Client: My target is a ricin B lectin domain-containing protein from Streptomyces, possibly just one domain of it: MSNGVLSTYAATGSYVMVNYYRASGGSLTARLGHERNGTNSWWAYENMSTVPRHYSQQRSLTASCSVIIGKLYTSSGATYATPPVDPC

My starting binder is an antibody Fv: VH: QVQLVQSGAEVKKPGASVKVSCKGSGYTSNIFIIHWVRQAPGQRLEWIGEIFPELGTTKYNQKFKGRVTLTVDISASTAYMELSSLRSEDTAVYYCAREDFPIGPGHALDIWGQGTLVTVSS VL: DVVMTQSPLSLPVTPGEPASISCRSSQSVVNSNGNNYLNWYLQKPGQSPQLLIYGASNRASGVPDRFSGSGSGTDFTLKISRVEAEDVGVYYCMQSYHDTPTFGQGTKVEIK

Predicted starting complex, target first:
């Protein structure tokens, strides 16, 4: 994605952090999320119109060594994903 | 362990410029933001600006209105703050500090440099 | 700019007793997900600031559990359950939700 950097951090498979550093662009309403084993989990939408700015969310997960994909989903329907992260 | 090591104290005359360096080492992540914060004698901390080294993107406190420039030299792992048109009220300790993305949404500054005293006197 | 107001500005304490520091913001610093963009720092005499609490209530690595943070929105509190001599210094709150991060005036904690 050209407007910033989306990244995923995971440790031991028991928590995940998804980060979006947005460098440029206009109005944006979007939500961060992650996918593991084909299941998406999303945080609430937030106003990401302020740039430049780091947007971030984190949560605990049931421990697993399955790969995790961080995601950004815009209110206009676009989805962006990180490369898969091996948490183990 | 992560460290930020700043350049040494500076004494400047009004109207001059100063460039403070901030060299990082021991990083476990390549994605972070470097912030600059100053503290005049007996005063609160004041945010100057930030730079995201991965993209070179900067954001500045408007109070410095074009007097501050933040840069990075990625190959040297060094960030720089240049403040121009110095005045006596710019006398302060200048800190660099890191926002590590893994910390979370609060934009916390988890690692601070040792500080650089800049004295502006005629 | 968002104004951060700390109370008290000076806090003499007896070792072993609790201490409490208030921080109020002129605008809300919580986002739609409930994240509070409020951090606490301690600046010990002659030292750089060090992170104590991030996100209003999370202790930074290595920070003793006698430090706790609470609050949401505009009103925040840092508590030290039993003050020790090493806790002396100036405590600052910082908001990072709005475009320009801003700090409180500081609260000087000292042994009486």
């Amino acid at each position: 994605m050209s407007n910033g950097v989306l990244s995923t951090y995971a440790a031991t498979g028991s928590y995940v952090m998804v980060n979006y550093y947005r460098a440029s662009g206009g109005s944006l309403t979007a939500r961060l999320g992650h996918e593991r084993n084909g299941t998406n989990s999303w945080w609430a939408y937030e106003n990401m119109s302020t740039v430049p700015r780091h947007y971030s969310q984190q949560r605990s997960l049931t421990a697993s060594c399955s790969v995790i994909i961080g995601k950004l989903y815009t209110s206009s329907g676009a989805t962006y994903a990180t490369p898969p992260v091996d948490p183990c | 362990q992560v460290q930020l090591v700043q350049s040494g104290a500076e004494v400047k005359k009004p109207g001059a410029s100063v460039k403070v360096s901030c060299k990082g080492s021991g990083y476990t992540s390549n994605i972070f933001i470097i912030h600059w914060v100053r503290q005049a004698p007996g005063q609160r901390l004041e945010w100057i600006g930030e730079i995201f080294p991965e993209l070179g993107t900067t954001k500045y406190n408007q109070k410095f209105k074009g007097r501050v420039t933040l840069t990075v030299d990625i190959s040297a792992s060094t960030a720089y703050m240049e403040l121009s048109s110095l005045r006596s009220e710019d006398t302060a300790v200048y800190y660099c500090a890191r926002e590590d993305f893994p910390i979370g949404p609060g934009h916390a500054l988890d690692i601070w440099g040792q500080g650089t005293l800049v004295t502006v006197s005629s | 700019d968002v104004v951060m107001t700390q109370s008290p500005l000076s806090l003499p304490v007896t070792p072993g007793e609790p201490a409490s520091i208030s921080c109020r913001s002129s605008q809300s610093v919580v986002n739609s997900n409930g994240n509070n963009y409020l951090n606490w720092y301690l600046q010990k005499p002659g030292q750089s600031p060090q992170l104590l609490i991030y996100g209003a209530s999370n202790r930074a690595s290595g920070v003793p559990d006698r430090f706790s943070g609470s609050g949401s929105g505009t009103d925040f509190t840092l508590k030290i359950s039993r003050v020790e001599a090493e806790d002396v210094g100036v405590y600052y709150c910082m908001q990072s939700y709005h475009d320009t991060p801003t700090f409180g005036q500081g609260t000087k904690v000292e042994i009486k």

Where does it sit?

Consultant: It is modelled against strands carrying Y21, R53, H54 and Q57, and nearby loops including A44 to E46. Every structure and binding effect here is a computed estimate that experiments would have to confirm. Antibody residues carry HC or LC, for heavy or light chain, and unprefixed residues are the target's. Numbering is sequential along each chain.

Client: Up, down or flat: how does LC Y97R affect binding?

Consultant: Down, by prediction. LC Y97, in CDR-L3, hydrogen-bonds to R53 through its backbone. The new arginine cannot be placed reliably, so repulsion between the two positive side chains is only a possible explanation. The starting antibody remains the working design.

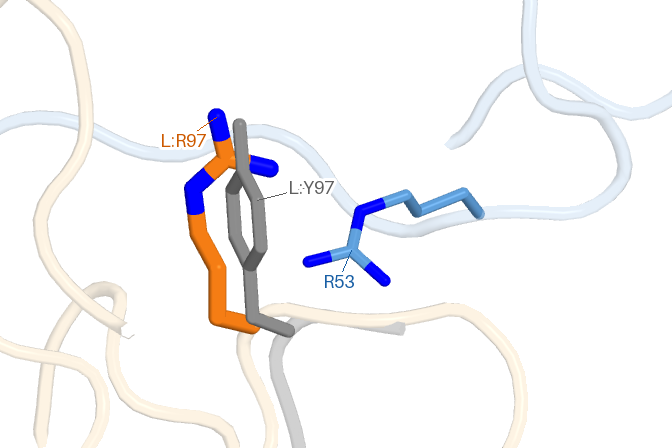
LC Y97R beside R53, with the old side chain gray, the new one orange and the target blue. Throughout, dashed lines are the polar contacts of just the one model drawn; a bond that most other predictions lack is treated as absent in the text.

Client: Where does HC P102R stand relative to the working design?

Consultant: Ahead in predicted binding. In CDR-H3, the proline rests against Y9 and M17, while arginine keeps only the Y9 packing. Those contacts don't explain the gain, though removing proline may let the loop settle more comfortably. This mutant becomes the working design.

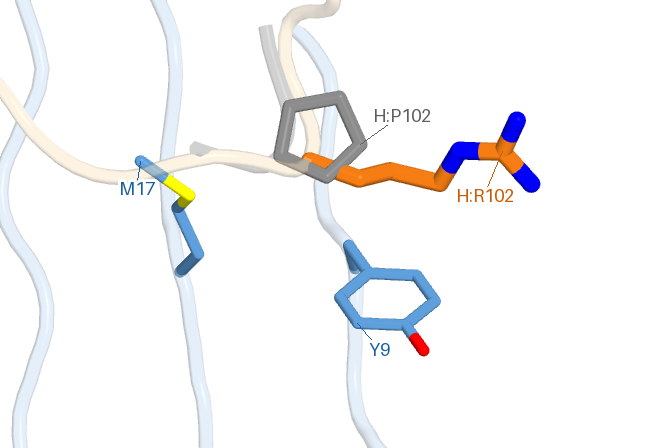
HC P102R with the target's Y9 and M17.

Client: Rank LC N31H against the working design: which binds more strongly?

Consultant: The working design is predicted to, so it stays. The CDR-L1 asparagine only grazes E46 and Q57, whereas histidine packs against E46 and hydrogen-bonds to it. Contacts also form elsewhere, but HC L55 loses Y21, HC H107 loses R53, and HC K59 loses its bond to the P52 backbone. The local gain may come at the expense of the wider fit.

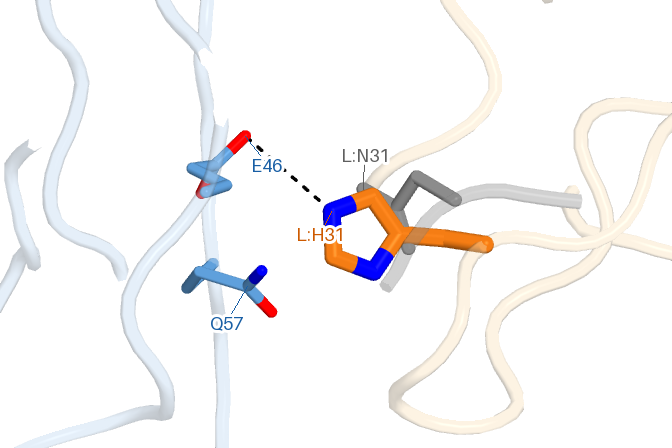
LC N31H with the target's E46 and Q57.

Client: Does HC H107Y send binding up, down or nowhere?

Consultant: Down, as computed. This CDR-H3 histidine lies against R53 and H54 and hydrogen-bonds to the H54 backbone. Tyrosine finds no lasting contact, and the HC K59 bond to P52 disappears too. The larger ring probably cannot reproduce the bonding geometry of histidine, which is kept.

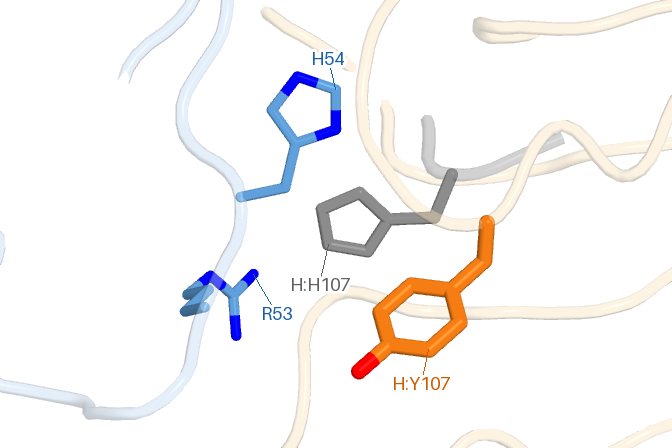
HC H107Y with the target's R53 and H54.

Client: Where does HC R102L stand?

Consultant: Level with the working design in predicted binding. Leucine leans on Y9 as arginine does, and LC N31 picks up a hydrogen bond to E46. A positive charge therefore seems unnecessary here, but with nothing gained overall, arginine stays.

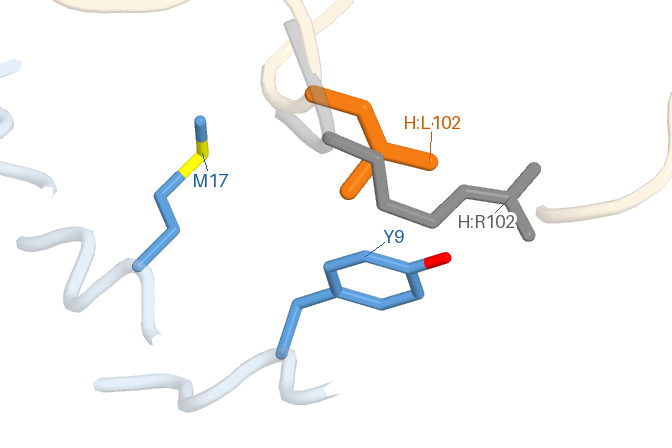
HC R102L with the target's Y9 and M17.

Client: Which binds more strongly, LC S32N or the working design?

Consultant: Neither; the predictions look equivalent. At this CDR-L1 position, serine and asparagine both hydrogen-bond to the Y45 backbone. Either small polar residue appears able to do the job, and serine is retained.

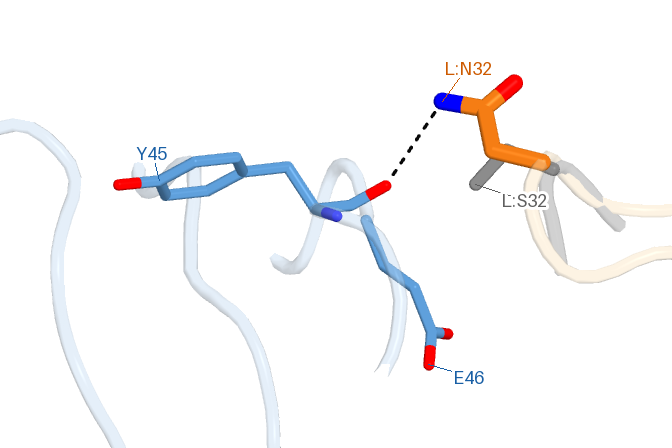
LC S32N with the target's Y45 and E46.

Client: Up, down or flat for HC G104W?

Consultant: Up, the prediction says. The CDR-H3 glycine hardly reaches M17, S56 and Q58. Tryptophan lies along S56, Q57 and Q58 and hydrogen-bonds to the S56 backbone. Covering that strand with a broad ring seems to outweigh losing the HC E99 bond to H54 and the HC H107 packing against R53. The mutation joins HC P102R in the working design.

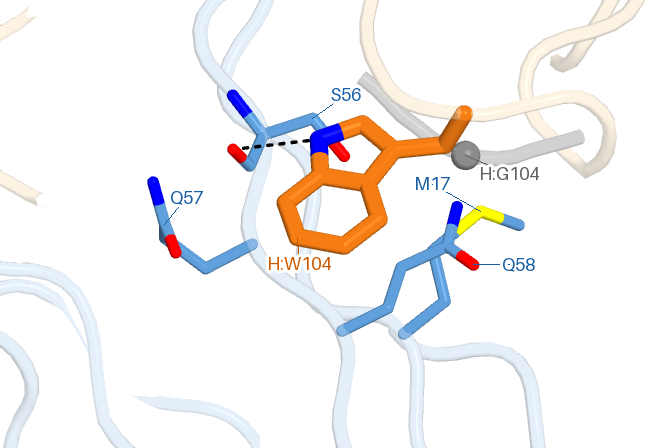
HC G104W with the target's M17, S56, Q57 and Q58.

Client: How does HC W104P place relative to that design?

Consultant: Far behind in computed binding. Proline touches Q58 but gives up S56 and Q57, including the backbone hydrogen bond. HC E99 regains H54 and HC F101 packs against Y21, without making up the difference. Proline's small ring probably covers too little of the strand and may constrain the loop, so tryptophan stays.

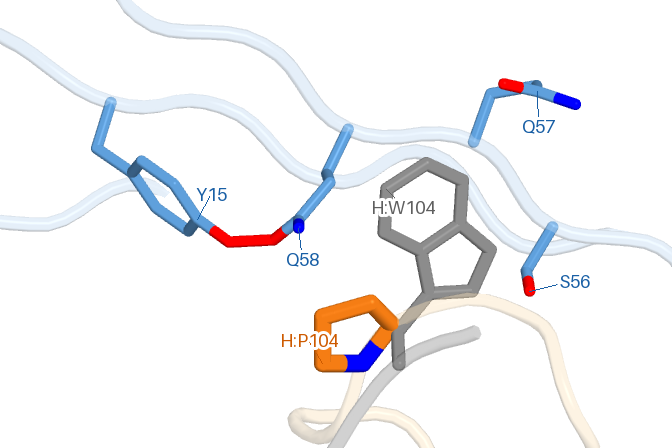
HC W104P with the target's Y15, S56, Q57 and Q58.

Client: Rank LC N33D against the working design.

Consultant: The working design is predicted to bind far more strongly. LC N33, in CDR-L1, nestles against A44 and Q57 and hydrogen-bonds to E46 and the A44 backbone. Aspartate trades all that for a bond to Q57, while LC N35 loses its own Q57 bond. Aspartate lacks the amide's hydrogen-bond donor and brings negative charge near E46, both plausible costs.

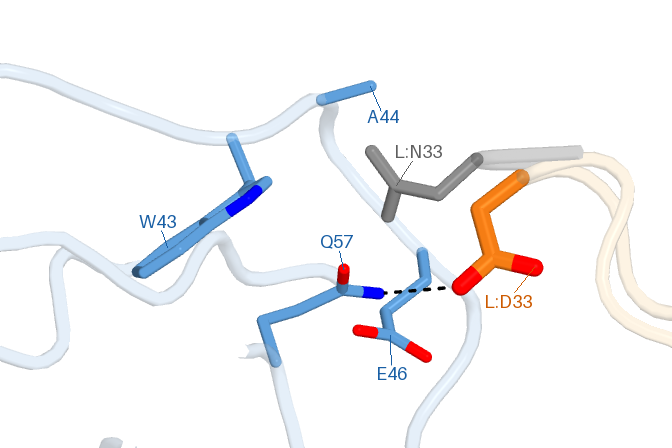
LC N33D with the target's W43, A44, E46 and Q57.

Client: And LC N33V: up, down or flat?

Consultant: Sharply down in the model. Valine still touches A44, but both hydrogen bonds and the Q57 packing go. Since an uncharged replacement also suffers, charge is unlikely to be the whole story. This spot seems to want the amide, and asparagine remains.

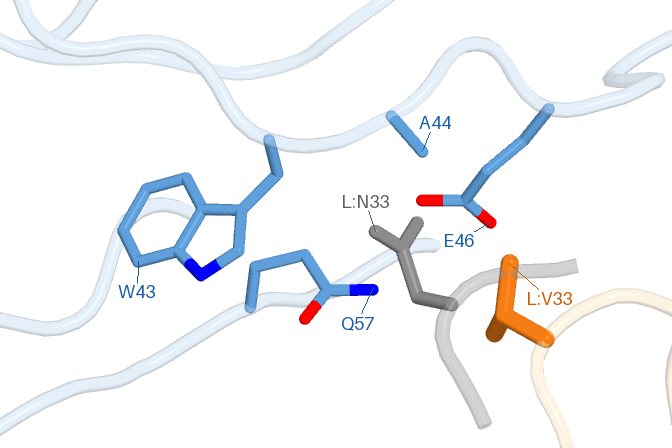
LC N33V with the target's W43, A44, E46 and Q57.

Client: Where does the HC R102D mutant fall?

Consultant: Far behind the working design, by prediction. With HC W104 present, the arginine only brushes M17 and Q58, and aspartate only brushes M17. Such faint contacts don't account for the drop. Given that leucine is tolerated in the earlier design, the trouble may be a short, negatively charged side chain in this loop.

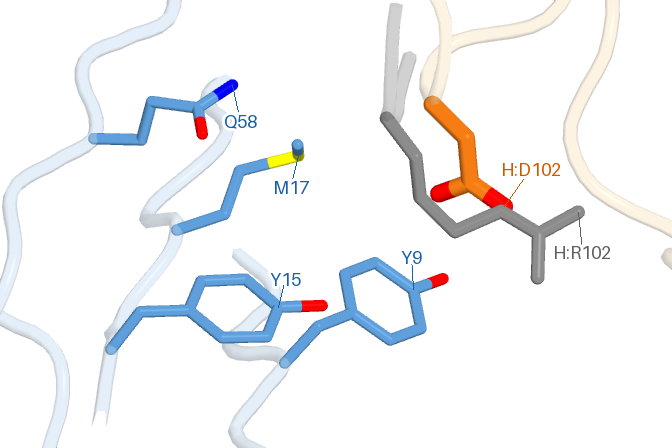
HC R102D with the target's Y9, Y15, M17 and Q58.

Client: Between LC S96I and the working design, which is stronger?

Consultant: Neither; their expected binding is about the same. This CDR-L3 serine scarcely meets R53, while isoleucine hydrogen-bonds to it through the antibody backbone. The larger side chain adds no packing against the target, which may be why little changes. Serine stays.

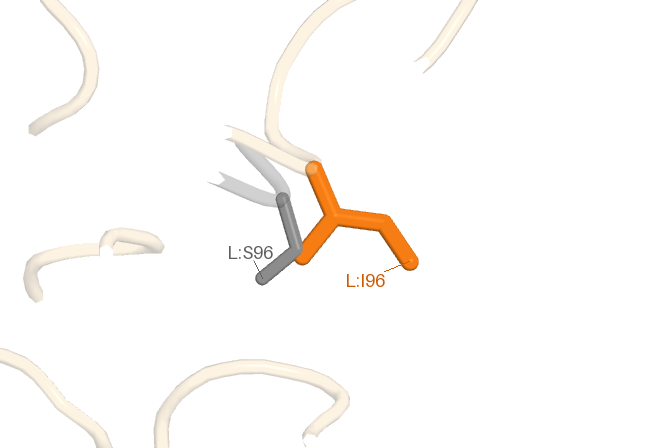
A close view of LC S96I.

Client: Is binding up, down or flat with LC Y97E?

Consultant: Down, as modelled. Glutamate keeps the backbone bond to R53 and adds a salt bridge, and HC K59 no longer sits near that like charge. However, HC H107 loses its bond to the H54 backbone, and LC S32 switches from the Y45 backbone to that of N47. Those shifts may cost more than the charge pair earns, and tyrosine is kept.

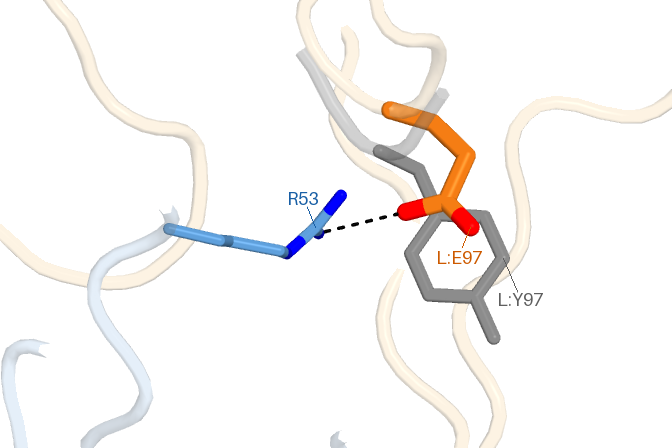
LC Y97E with the target's R53.

Client: Where does HC F101V stand against the working design?

Consultant: Far behind in predicted binding. This CDR-H3 phenylalanine spans M17, N19 and H54, whereas valine reaches only H54. HC W104 gains contact with M17 and a hydrogen bond to S56, but HC T57 loses P52. Valine seems too short to replace the aromatic ring, which stays.

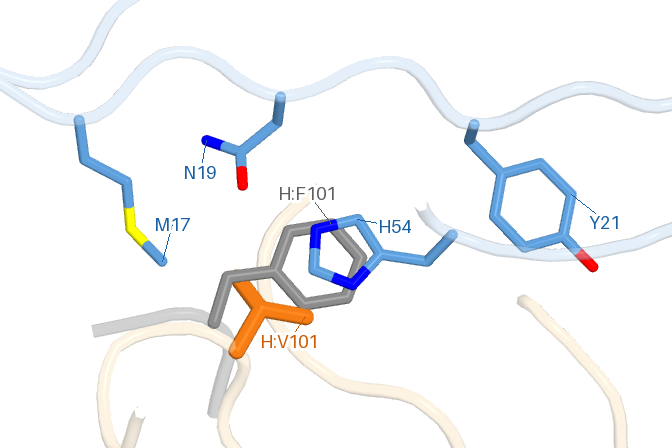
HC F101V with the target's M17, N19, Y21 and H54.

Client: Which binds more strongly, HC T57D or the working design?

Consultant: The working design, by a wide computed margin. The CDR-H2 threonine sits against Y21 and P52. Aspartate keeps touching Y21 and adds a hydrogen bond to it, but loses P52. A carboxylate is costly to pull out of water, and probably suits these largely nonpolar rings poorly.

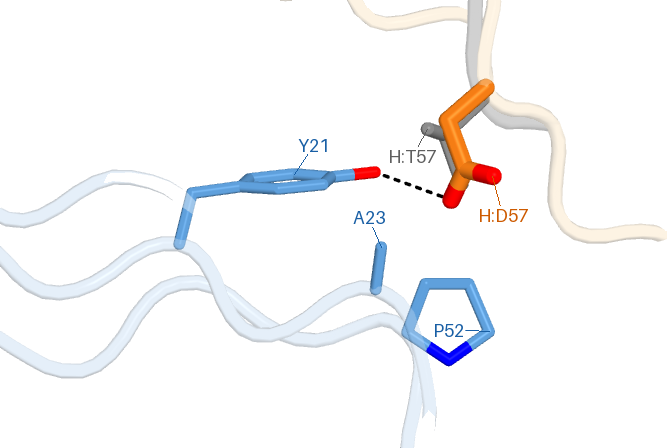
HC T57D with the target's Y21, A23 and P52.

Client: Up, down or flat with LC Y97N?

Consultant: Steeply down, by prediction. The backbone bond to R53 survives, but LC S32 loses its bond to Y45, and LC N33 loses both its bond and its packing with A44. Tyrosine may help position the light-chain loops, an inference consistent with arginine and glutamate also falling behind. It stays.

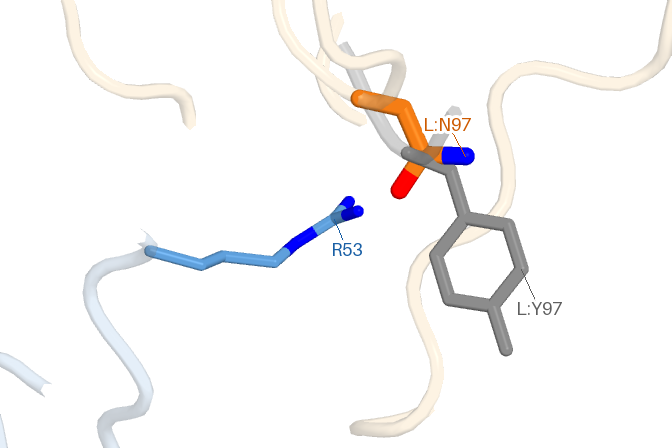
LC Y97N with the target's R53.

Client: Where does HC W104A stand?

Consultant: Far behind the working design in modelled binding. Alanine's backbone hydrogen-bonds to Q58, and HC E99 regains H54, but the S56 bond and the packing from S56 to Q58 vanish. Alanine lacks proline's rigidity yet also falls heavily, which points to the missing tryptophan ring as the shared cause.

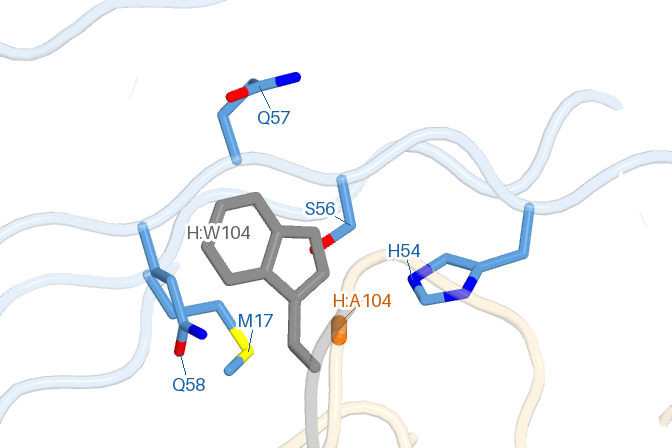
HC W104A with the target's M17, H54, S56, Q57 and Q58.

Client: Which design is best overall?

Consultant: The one carrying HC P102R and HC G104W, with the light chain unchanged: VH: QVQLVQSGAEVKKPGASVKVSCKGSGYTSNIFIIHWVRQAPGQRLEWIGEIFPELGTTKYNQKFKGRVTLTVDISASTAYMELSSLRSEDTAVYYCAREDFRIWPGHALDIWGQGTLVTVSS VL: DVVMTQSPLSLPVTPGEPASISCRSSQSVVNSNGNNYLNWYLQKPGQSPQLLIYGASNRASGVPDRFSGSGSGTDFTLKISRVEAEDVGVYYCMQSYHDTPTFGQGTKVEIK

It is predicted to bind far better than the starting antibody, with moderate confidence in the modelled interface.

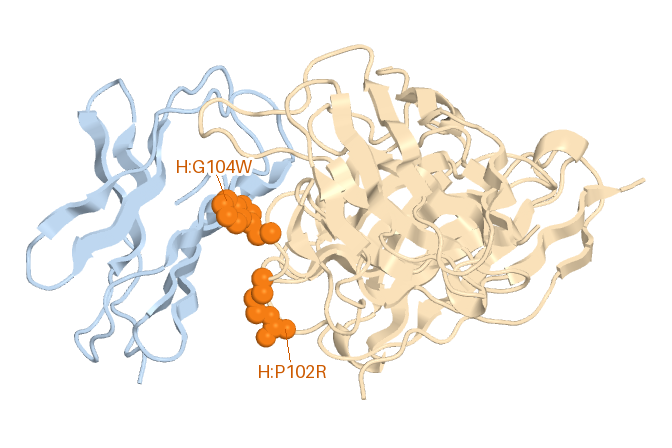
The final complex, with the target pale blue, the antibody pale orange, and the HC P102R and HC G104W side chains as orange spheres.

Client: So what does this target want from a binder?

Consultant: The predictions favor rings from CDR-H3 laid over its strands: tryptophan at HC 104 along S56 to Q58, phenylalanine at HC 101 across M17, N19 and H54, and histidine at HC 107 bonding to the H54 backbone. At HC 102, arginine or leucine is preferred to proline. Around Y21, they keep the packing from HC I33, HC F52 and HC L55, with threonine at HC 57 also reaching P52.

On the light chain, they favor neutral hydrogen-bonding partners for the A44 to E46 loop: asparagine at LC 33, and serine or asparagine at LC 32. Tyrosine is preferred at LC 97, although its bond to R53 comes from the backbone.

They argue against shrinking HC F101 or HC W104, enlarging HC H107 or LC N31, removing the LC N33 amide, and placing aspartate at HC 57 or HC 102. An added hydrogen bond or salt bridge is no assurance of stronger predicted binding when existing contacts are lost along the way.